The target is a DUF952 domain-containing protein from Leptolyngbyaceae.

Target sequence: MDVILHITSRSHWQHAQQASAYCADSLDSEGFIHCSTPNQVVWVANTFYQGQSGLVLLCIAPSQVQPELRYDEIETGERFPHIYGPLNLDAVIQVLEFEPDTAGRFVLPGAIAFSRVQTFKLISSRS

Starting binder sequence: NREKFENAYEAARVFLYDKRKYGKSEKIRNASDEELIRLFMKRYGENFGISAEEFIELWKEEQ

Here is the predicted structure of the unmutated complex.
Amino acid sequence: MDVILHITSRSHWQHAQQASAYCADSLDSEGFIHCSTPNQVVWVANTFYQGQSGLVLLCIAPSQVQPELRYDEIETGERFPHIYGPLNLDAVIQVLEFEPDTAGRFVLPGAIAFSRVQTFKLISSRS
Amino acid sequence: NREKFENAYEAARVFLYDKRKYGKSEKIRNASDEELIRLFMKRYGENFGISAEEFIELWKEEQ
């Protein structure tokens, strides 16, 4: 339930699978990979990736991330998850297609939203 | 044009802040606005529909 998310291109993810680790370009300049919580990812997508196709969303289990994971303040004052090193691929528990709608806008994928709803339904069905 | 610049302005502001606060090297952290905007446009600018040169000109006007 505490998944963190990373937006990248399908081709970049495919290359990482052959290289046994995922390295974002930001590792060279900043020393970390930019991630988002589910509550943050739509803003990131609509702010930086407006209308782009061919993207995937890496769903990452924070407890499985080998490099240091920090929550760092950005310009808005909000804290975002940053992974300080190459991402081990076994921390990526799901990969989702991440496409904008016809107006070029992104929304949270249903797979993430349905996971939360399914958990609630299981609890309710016991009573 | 001006609309395309405005659509990417917040992203540029956040990017420059991140580089200055979290950049790995003193060179990156102390880079000029123009230098950082060129890095921003290289990473994200392919789909903004505006050149780095035009973006820099409009950025200077906003400052």
């Amino acid at each position: 339930m505490d998944v963190i998310l990373h937006i990248t291109s399908r081709s970049h993810w495919q290359h990482a699978q052959q290289a046994s680790a995922y390295c974002a370009d930001s590792l060279d300049s900043e020393g970390f990979i930019h991630c988002s919580t589910p509550n943050q990812v739509v803003w990131v997508a609509n702010t930086f990736y407006q209308g782009q196709s061919g993207l995937v969303l890496l769903c990452i289990a924070p407890s499985q991330v080998q490099p240091e994971l920090r929550y760092d303040e950005i310009e808005t004052g909000e804290r975002f998850p940053h992974i300080y090193g190459p991402l081990n691929l076994d921390a990526v528990i799901q990969v989702l297609e991440f496409e904008p709608d016809t107006a070029g806008r992104f929304v949270l994928p249903g797979a993430i939203a349905f996971s939360r709803v399914q958990t609630f339904k299981l609890i309710s069905s016991r009573s | 044009n001006r609309e395309k610049f405005e659509n990417a302005y917040e992203a540029a502001r956040v990017f420059l802040y991140d580089k200055r606060k979290y950049g790995k090297s003193e060179k990156i952290r102390n880079a000029s606005d123009e230098e950082l905007i060129r890095l921003f446009m290289k990473r994200y600018g392919e789909n903004f529909g505006i050149s780095a040169e035009e973006f820099i000109e409009l950025w200077k006007e906003e400052q």

All the structures and binding outcomes described here come from computation, and none has been measured.

## Lysine 19

What happens when the binder's first helix takes the substitution K to N at position 19? Predicted affinity rises sharply, and this variant becomes the incumbent, the best design so far and the base for further substitutions.

K19 forms a hydrogen bond with target S29 and a salt bridge with target E30. The shorter, neutral N19 gives up both and simply rests against E30, while binder K24 also loses contact with that residue. These losses do not explain the gain. One possibility is that a compact side chain fits more easily here, since binder R43 already offers E30 a positive partner.

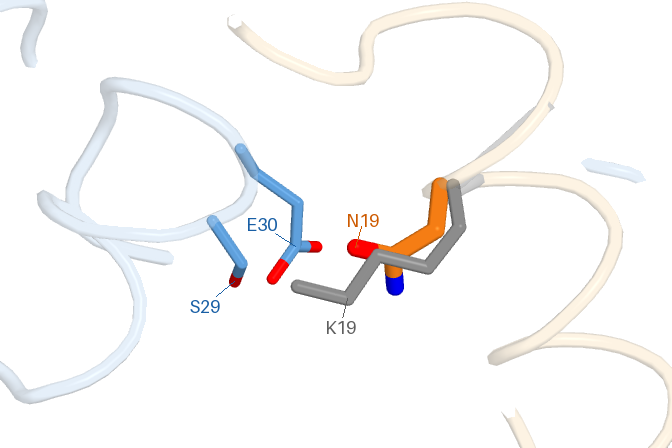
K to N at position 19 beside target S29 and E30, with the old side chain in gray, the new one in orange and the target's residues in blue. The close-ups each come from a single predicted structure, whose polar contacts are dashed; a bond that most other predictions lack is treated as absent in the text.

## Alanine 8

Does a larger hydrophobic side chain earlier in that helix, A to L at position 8, make a difference? Predicted affinity stays about level, and the incumbent keeps its alanine.

A8 only grazes target Q50, and L8 finds no lasting contact with the target. Binder N7 gains a hydrogen bond to the backbone of target N46, with no evident net benefit. The added bulk probably has nothing to cover.

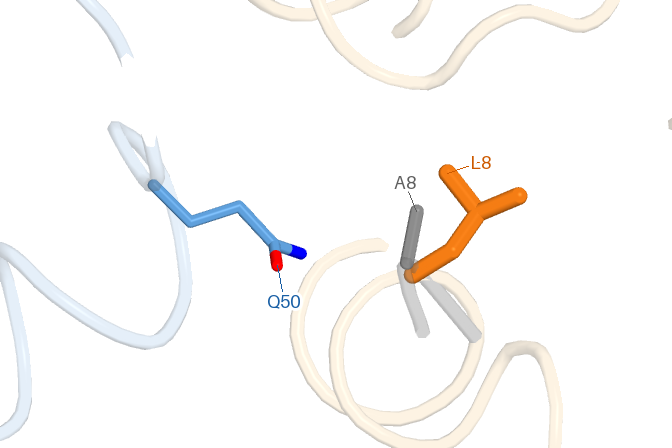
A to L at position 8, shown with target Q50.

## Tyrosine 22

How does the design fare with Y to N at position 22, at the end of the first helix? Its predicted affinity falls, so the tyrosine stays.

Y22 lies against target F32 and D72 and hydrogen-bonds to the backbone of target E73. N22 keeps D72 and the E73 bond and adds target H82 and Y84, but leaves F32. Contacts shift elsewhere too: binder V14, F15 and D18 gain some, while binder K24 and R43 lose their hydrogen bonds to target S29. The new contacts apparently cannot make up for the lost ring and the loosened hold on S29.

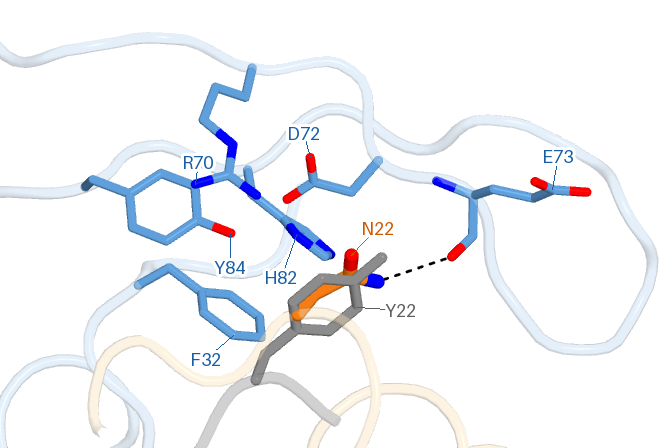
Y to N at position 22, among target F32, D72, E73, H82 and Y84.

## Arginine 43

In the binder's third helix, what comes of exchanging one positive residue for another, R to K at position 43? Predicted affinity falls steeply, and the variant is set aside.

R43 sits against target S26, hydrogen-bonds to S29 and forms a salt bridge with E30. K43 merely brushes target S26, E30 and H34, although binder K24 regains contact with E30. Charge alone seems insufficient. Arginine's flat guanidinium group reaches farther and can donate hydrogen bonds in several directions, which may let it hold S29 and E30 together.

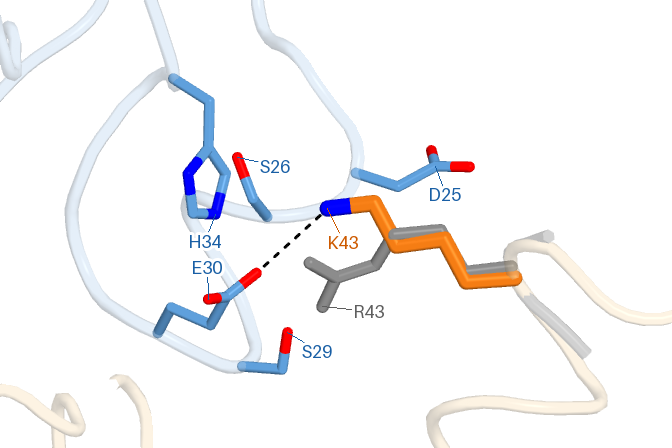
R to K at position 43, near target S26, S29, E30 and H34.

## Glycine 23

What does G to L at position 23 do in the loop after the binder's first helix? It brings a large fall in predicted affinity, and the glycine is kept.

G23 makes only faint contact with target S29 and E30. With leucine, the binder cannot be placed reliably on the target, so there are no new contacts to read. Glycine can adopt backbone angles that other residues resist, and this turn may need them, or may lack room for a side chain.

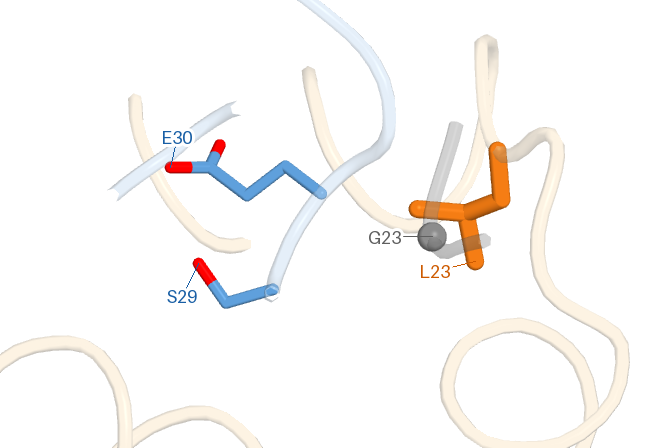
G to L at position 23, shown with target S29 and E30.

## Position 22 and charge

Back at the end of the first helix, what follows from Y to K at position 22? Predicted affinity falls a long way, leaving the incumbent unchanged.

Tyrosine's contacts include the acidic target D72 and the backbone of E73, so a positive charge might look suitable. Yet the lysine variant settles into no dependable binding arrangement. As with asparagine, the ring that meets target F32 is gone, and a flexible, charged chain is probably a poor replacement.

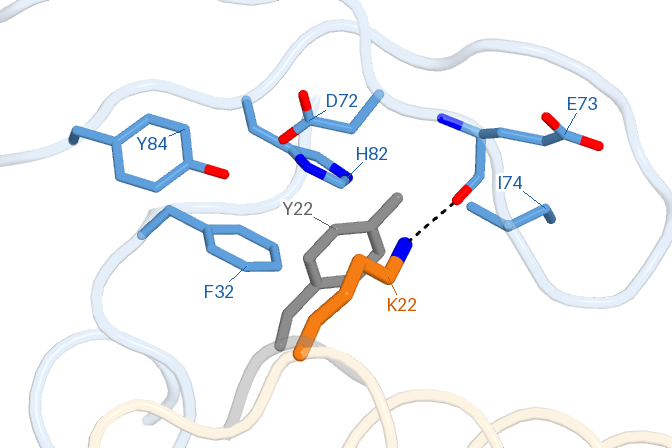
Y to K at position 22, with target F32, D72, E73 and I74 among the residues drawn.

## Phenylalanine 40

How does the third helix respond to F to N at position 40? The result is a heavy fall in predicted affinity, so the phenylalanine remains.

Binder F40 presses against target F48, whereas N40 hardly reaches it. The binder's own F48 gains contact with that target ring, but this does not rescue the variant. A small polar amide likely leaves a gap in the hydrophobic group around target F48, which also includes binder A11, V14 and Y44.

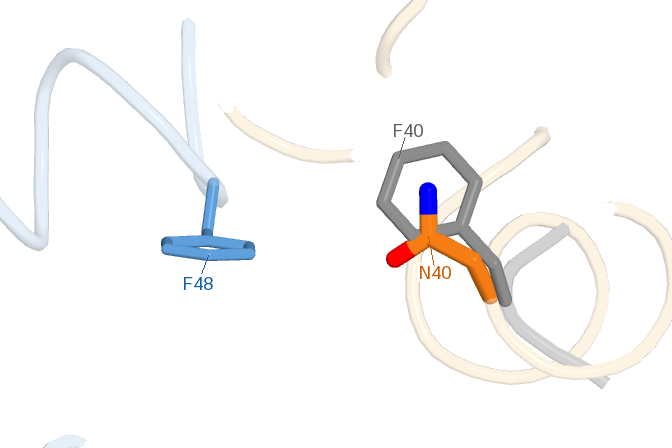
F to N at position 40, next to target F48.

## The hydroxyl at position 22

What is the effect of removing just a hydroxyl group, with Y to F at position 22? Predicted affinity falls, and the incumbent stands.

F22 still meets target F32 and D72 but cannot make tyrosine's side-chain hydrogen bond to the E73 backbone. Binder K21 picks up a bond to that backbone, apparently without compensating. Together with the asparagine variant, this suggests that the site favors a ring and a hydrogen-bonding group in the same side chain.

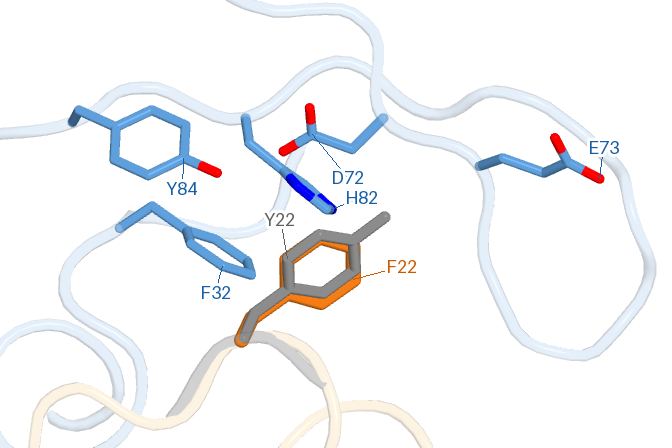
Y to F at position 22, beside target F32, D72 and E73.

## An amide at position 43

Where does a neutral polar residue in the third helix, R to Q at position 43, leave the design? Predicted affinity falls far below the incumbent's, and arginine is retained.

Q43 touches target D25 in place of arginine's partners S26, S29 and E30. Binder N47 gains hydrogen bonds to target Q52 and the backbone of target F48, and binder F48 gains contact with target F48, but these seem a poor exchange. Neither lysine's charge nor glutamine's amide reproduces what arginine does here.

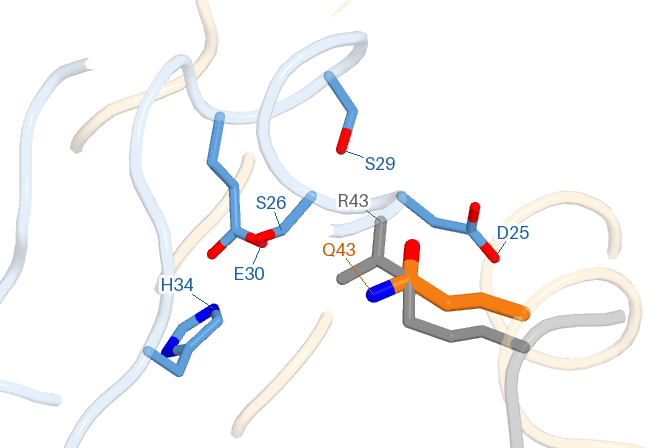
R to Q at position 43, near target D25, S26, S29 and E30.

## Glutamate 10

What if the first helix trades an acid for a hydrophobic residue, E to L at position 10? A fall in predicted affinity follows, and the substitution is dropped.

Both E10 and L10 lie against target W43, so the contacts do not account for the difference. Glutamate may be better suited to a partly exposed spot, with its carbon chain against the tryptophan and its charge in water.

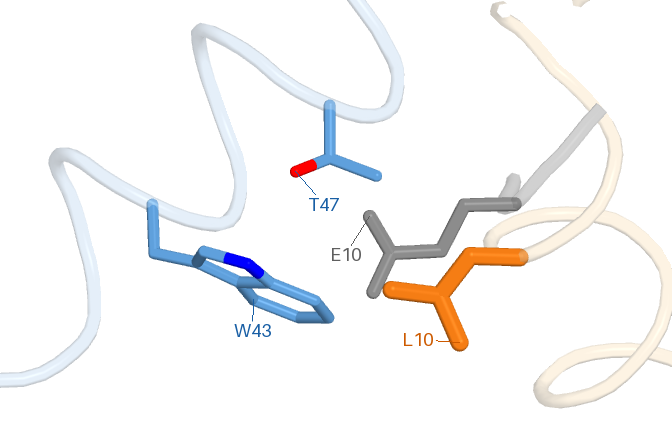
E to L at position 10, shown with target W43 and T47.

## Alanine 11

One residue along, how does A to P at position 11 turn out? Predicted affinity falls, so the alanine is kept.

P11 touches target T47 and F48 just as A11 does. Binder E10 loses contact with target W43, while binder N47 gains a hydrogen bond to target Q52. Proline lacks the backbone hydrogen that helps hold a helix together, so a local distortion could explain both the displaced neighbor and the outcome.

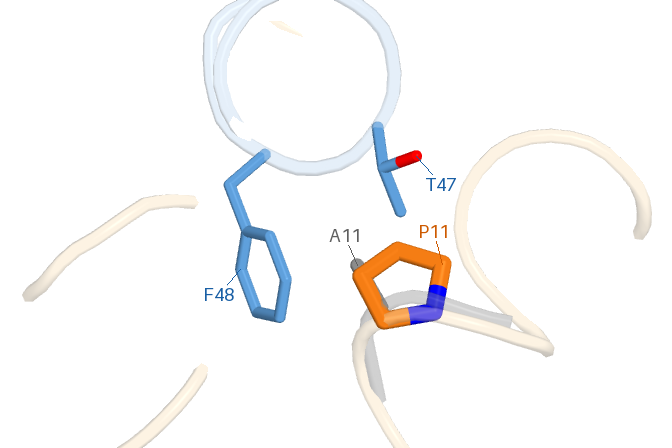
A to P at position 11, against target T47 and F48.

## Tyrosine 17

What becomes of the design with Y to L at position 17, farther along the first helix? Predicted affinity falls drastically, and the incumbent holds.

Y17 lies across target I74 and E75, but the leucine variant yields no trustworthy model of the complex. Leucine is hydrophobic enough for an isoleucine partner, so the likely loss is tyrosine's reach and broad, flat face. This variant cannot separate the role of the ring from that of the hydroxyl.

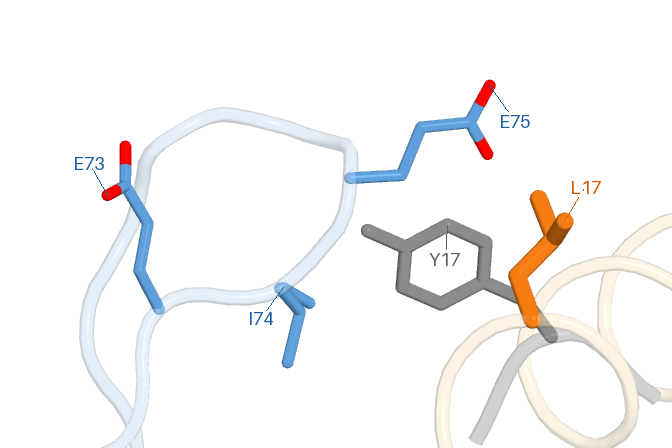
Y to L at position 17, shown with target E73, I74 and E75.

## Valine 14

How does a much larger side chain in the middle of the first helix, V to W at position 14, perform? There is a steep fall in predicted affinity, and valine stays.

V14 contacts target F48, and W14 extends this to target W43, I74 and F80. Binder K24, N47 and F48 gain contacts too, but binder F40 loses its hold on target F48. The bulky ring may wedge into the interface and displace F40, whose replacement was also costly. Touching more residues need not mean fitting better.

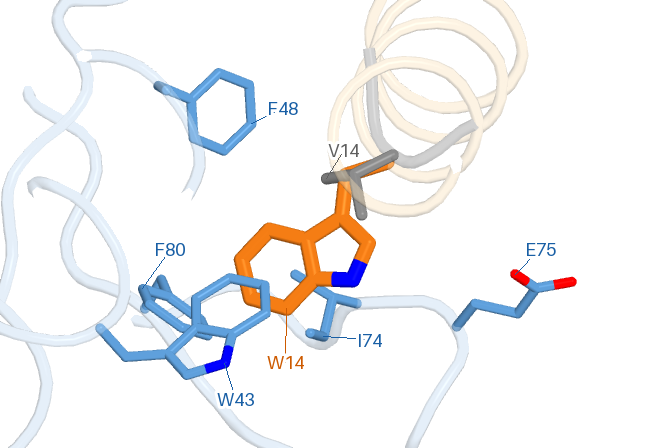
V to W at position 14, among target W43, F48, I74 and F80.

## Phenylalanine 48

In the loop after the binder's third helix, what does adding a hydroxyl with F to Y at position 48 do? Predicted affinity rises, and this variant becomes the incumbent, carrying both N19 and Y48.

The binder's F48 has only glancing contact with the target's F48. Y48 settles against that residue and hydrogen-bonds to its backbone. The hydroxyl plausibly anchors the ring, adding a polar bond while keeping the aromatic character that suits this patch.

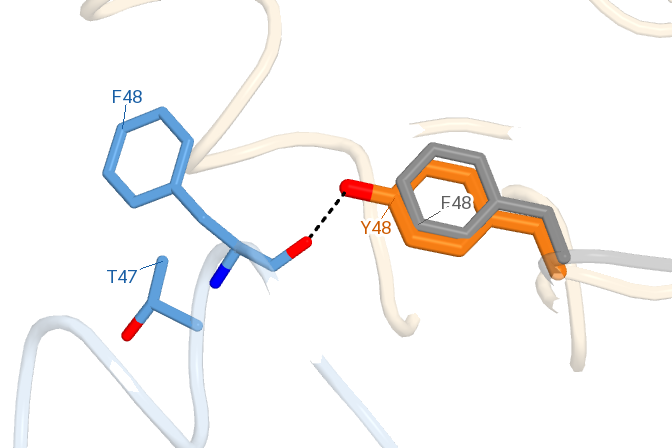
F to Y at position 48 of the binder, beside target T47 and F48.

## Ring size at position 22

What does a larger aromatic residue, Y to W at position 22, bring to the first helix? Predicted affinity falls relative to the new incumbent, which keeps its tyrosine.

W22 preserves the contacts with target F32 and D72 and the hydrogen bond to the E73 backbone. Nearby, binder K24 switches its backbone hydrogen bond from target S29 to E30, and binder L39 comes against S29. The larger ring may nudge the adjoining loop out of place, suggesting that shape matters here as well as chemistry.

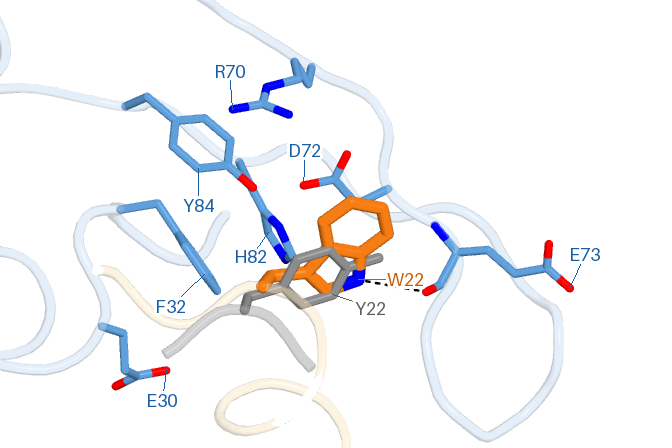
Y to W at position 22, with target E30, F32, D72 and E73 among the residues drawn.

## Arginine 13

What results from R to Y at position 13, in the middle of the first helix? Predicted affinity falls by a wide margin, and the substitution is not carried forward.

R13 both rests against target E75 and forms a salt bridge with it. Y13 keeps the contact but has no charge to pair with the acid. The lost salt bridge is the most likely cause.

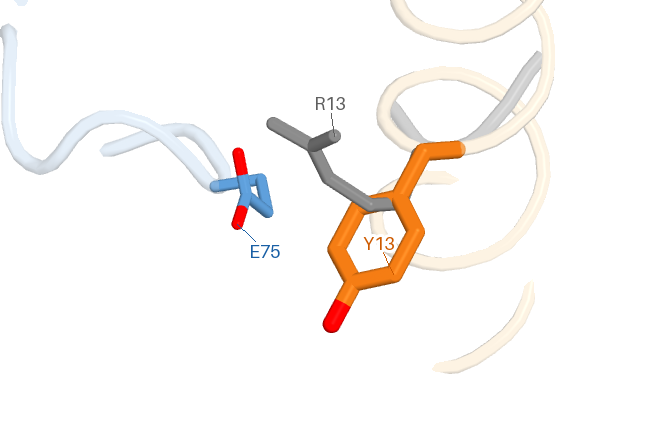
R to Y at position 13, next to target E75.

## What the predictions favor

The best design combines K to N at position 19 with F to Y at position 48. Its predicted affinity is far above that of the starting binder, and its interface is modelled with confidence.

Final binder sequence: NREKFENAYEAARVFLYDNRKYGKSEKIRNASDEELIRLFMKRYGENYGISAEEFIELWKEEQ

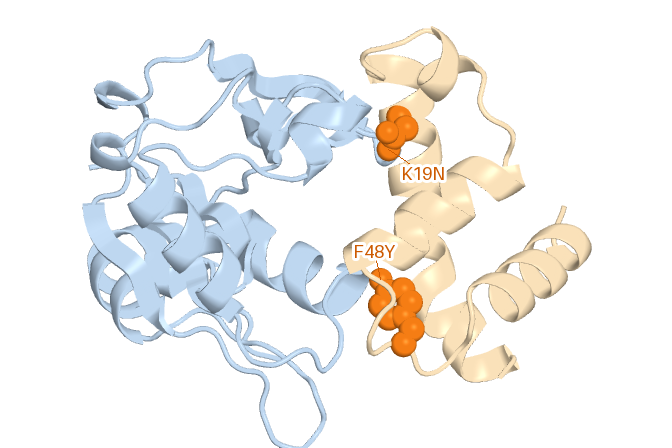
The whole final complex, with the target in pale blue, the binder in pale orange and the side chains that differ from the start as orange spheres.

Around target F48, the predictions favor a close-fitting hydrophobic group: small binder residues A11 and V14, the rings of F40 and Y44, and a tyrosine at 48 that also bonds to the target's backbone. Beside it, binder E10 is preferred over leucine against target W43.

At the target's acidic residues, they favor arginine at binder position 13 for E75, and at 43 for E30 and its neighbor S29. Position 19 does better with a compact, neutral asparagine than with lysine, despite the lost salt bridge. Tyrosine suits position 17, across target I74 and E75, and position 22, where its ring meets target F32 and its hydroxyl appears to bond to the E73 backbone.

The changes to avoid are great bulk at 14, proline at 11, a small polar residue at 40 and leucine at 17 or in place of G23. Even close relatives, such as lysine at 43 or another aromatic residue at 22, lower predicted affinity, while a larger side chain at 8 adds no evident benefit.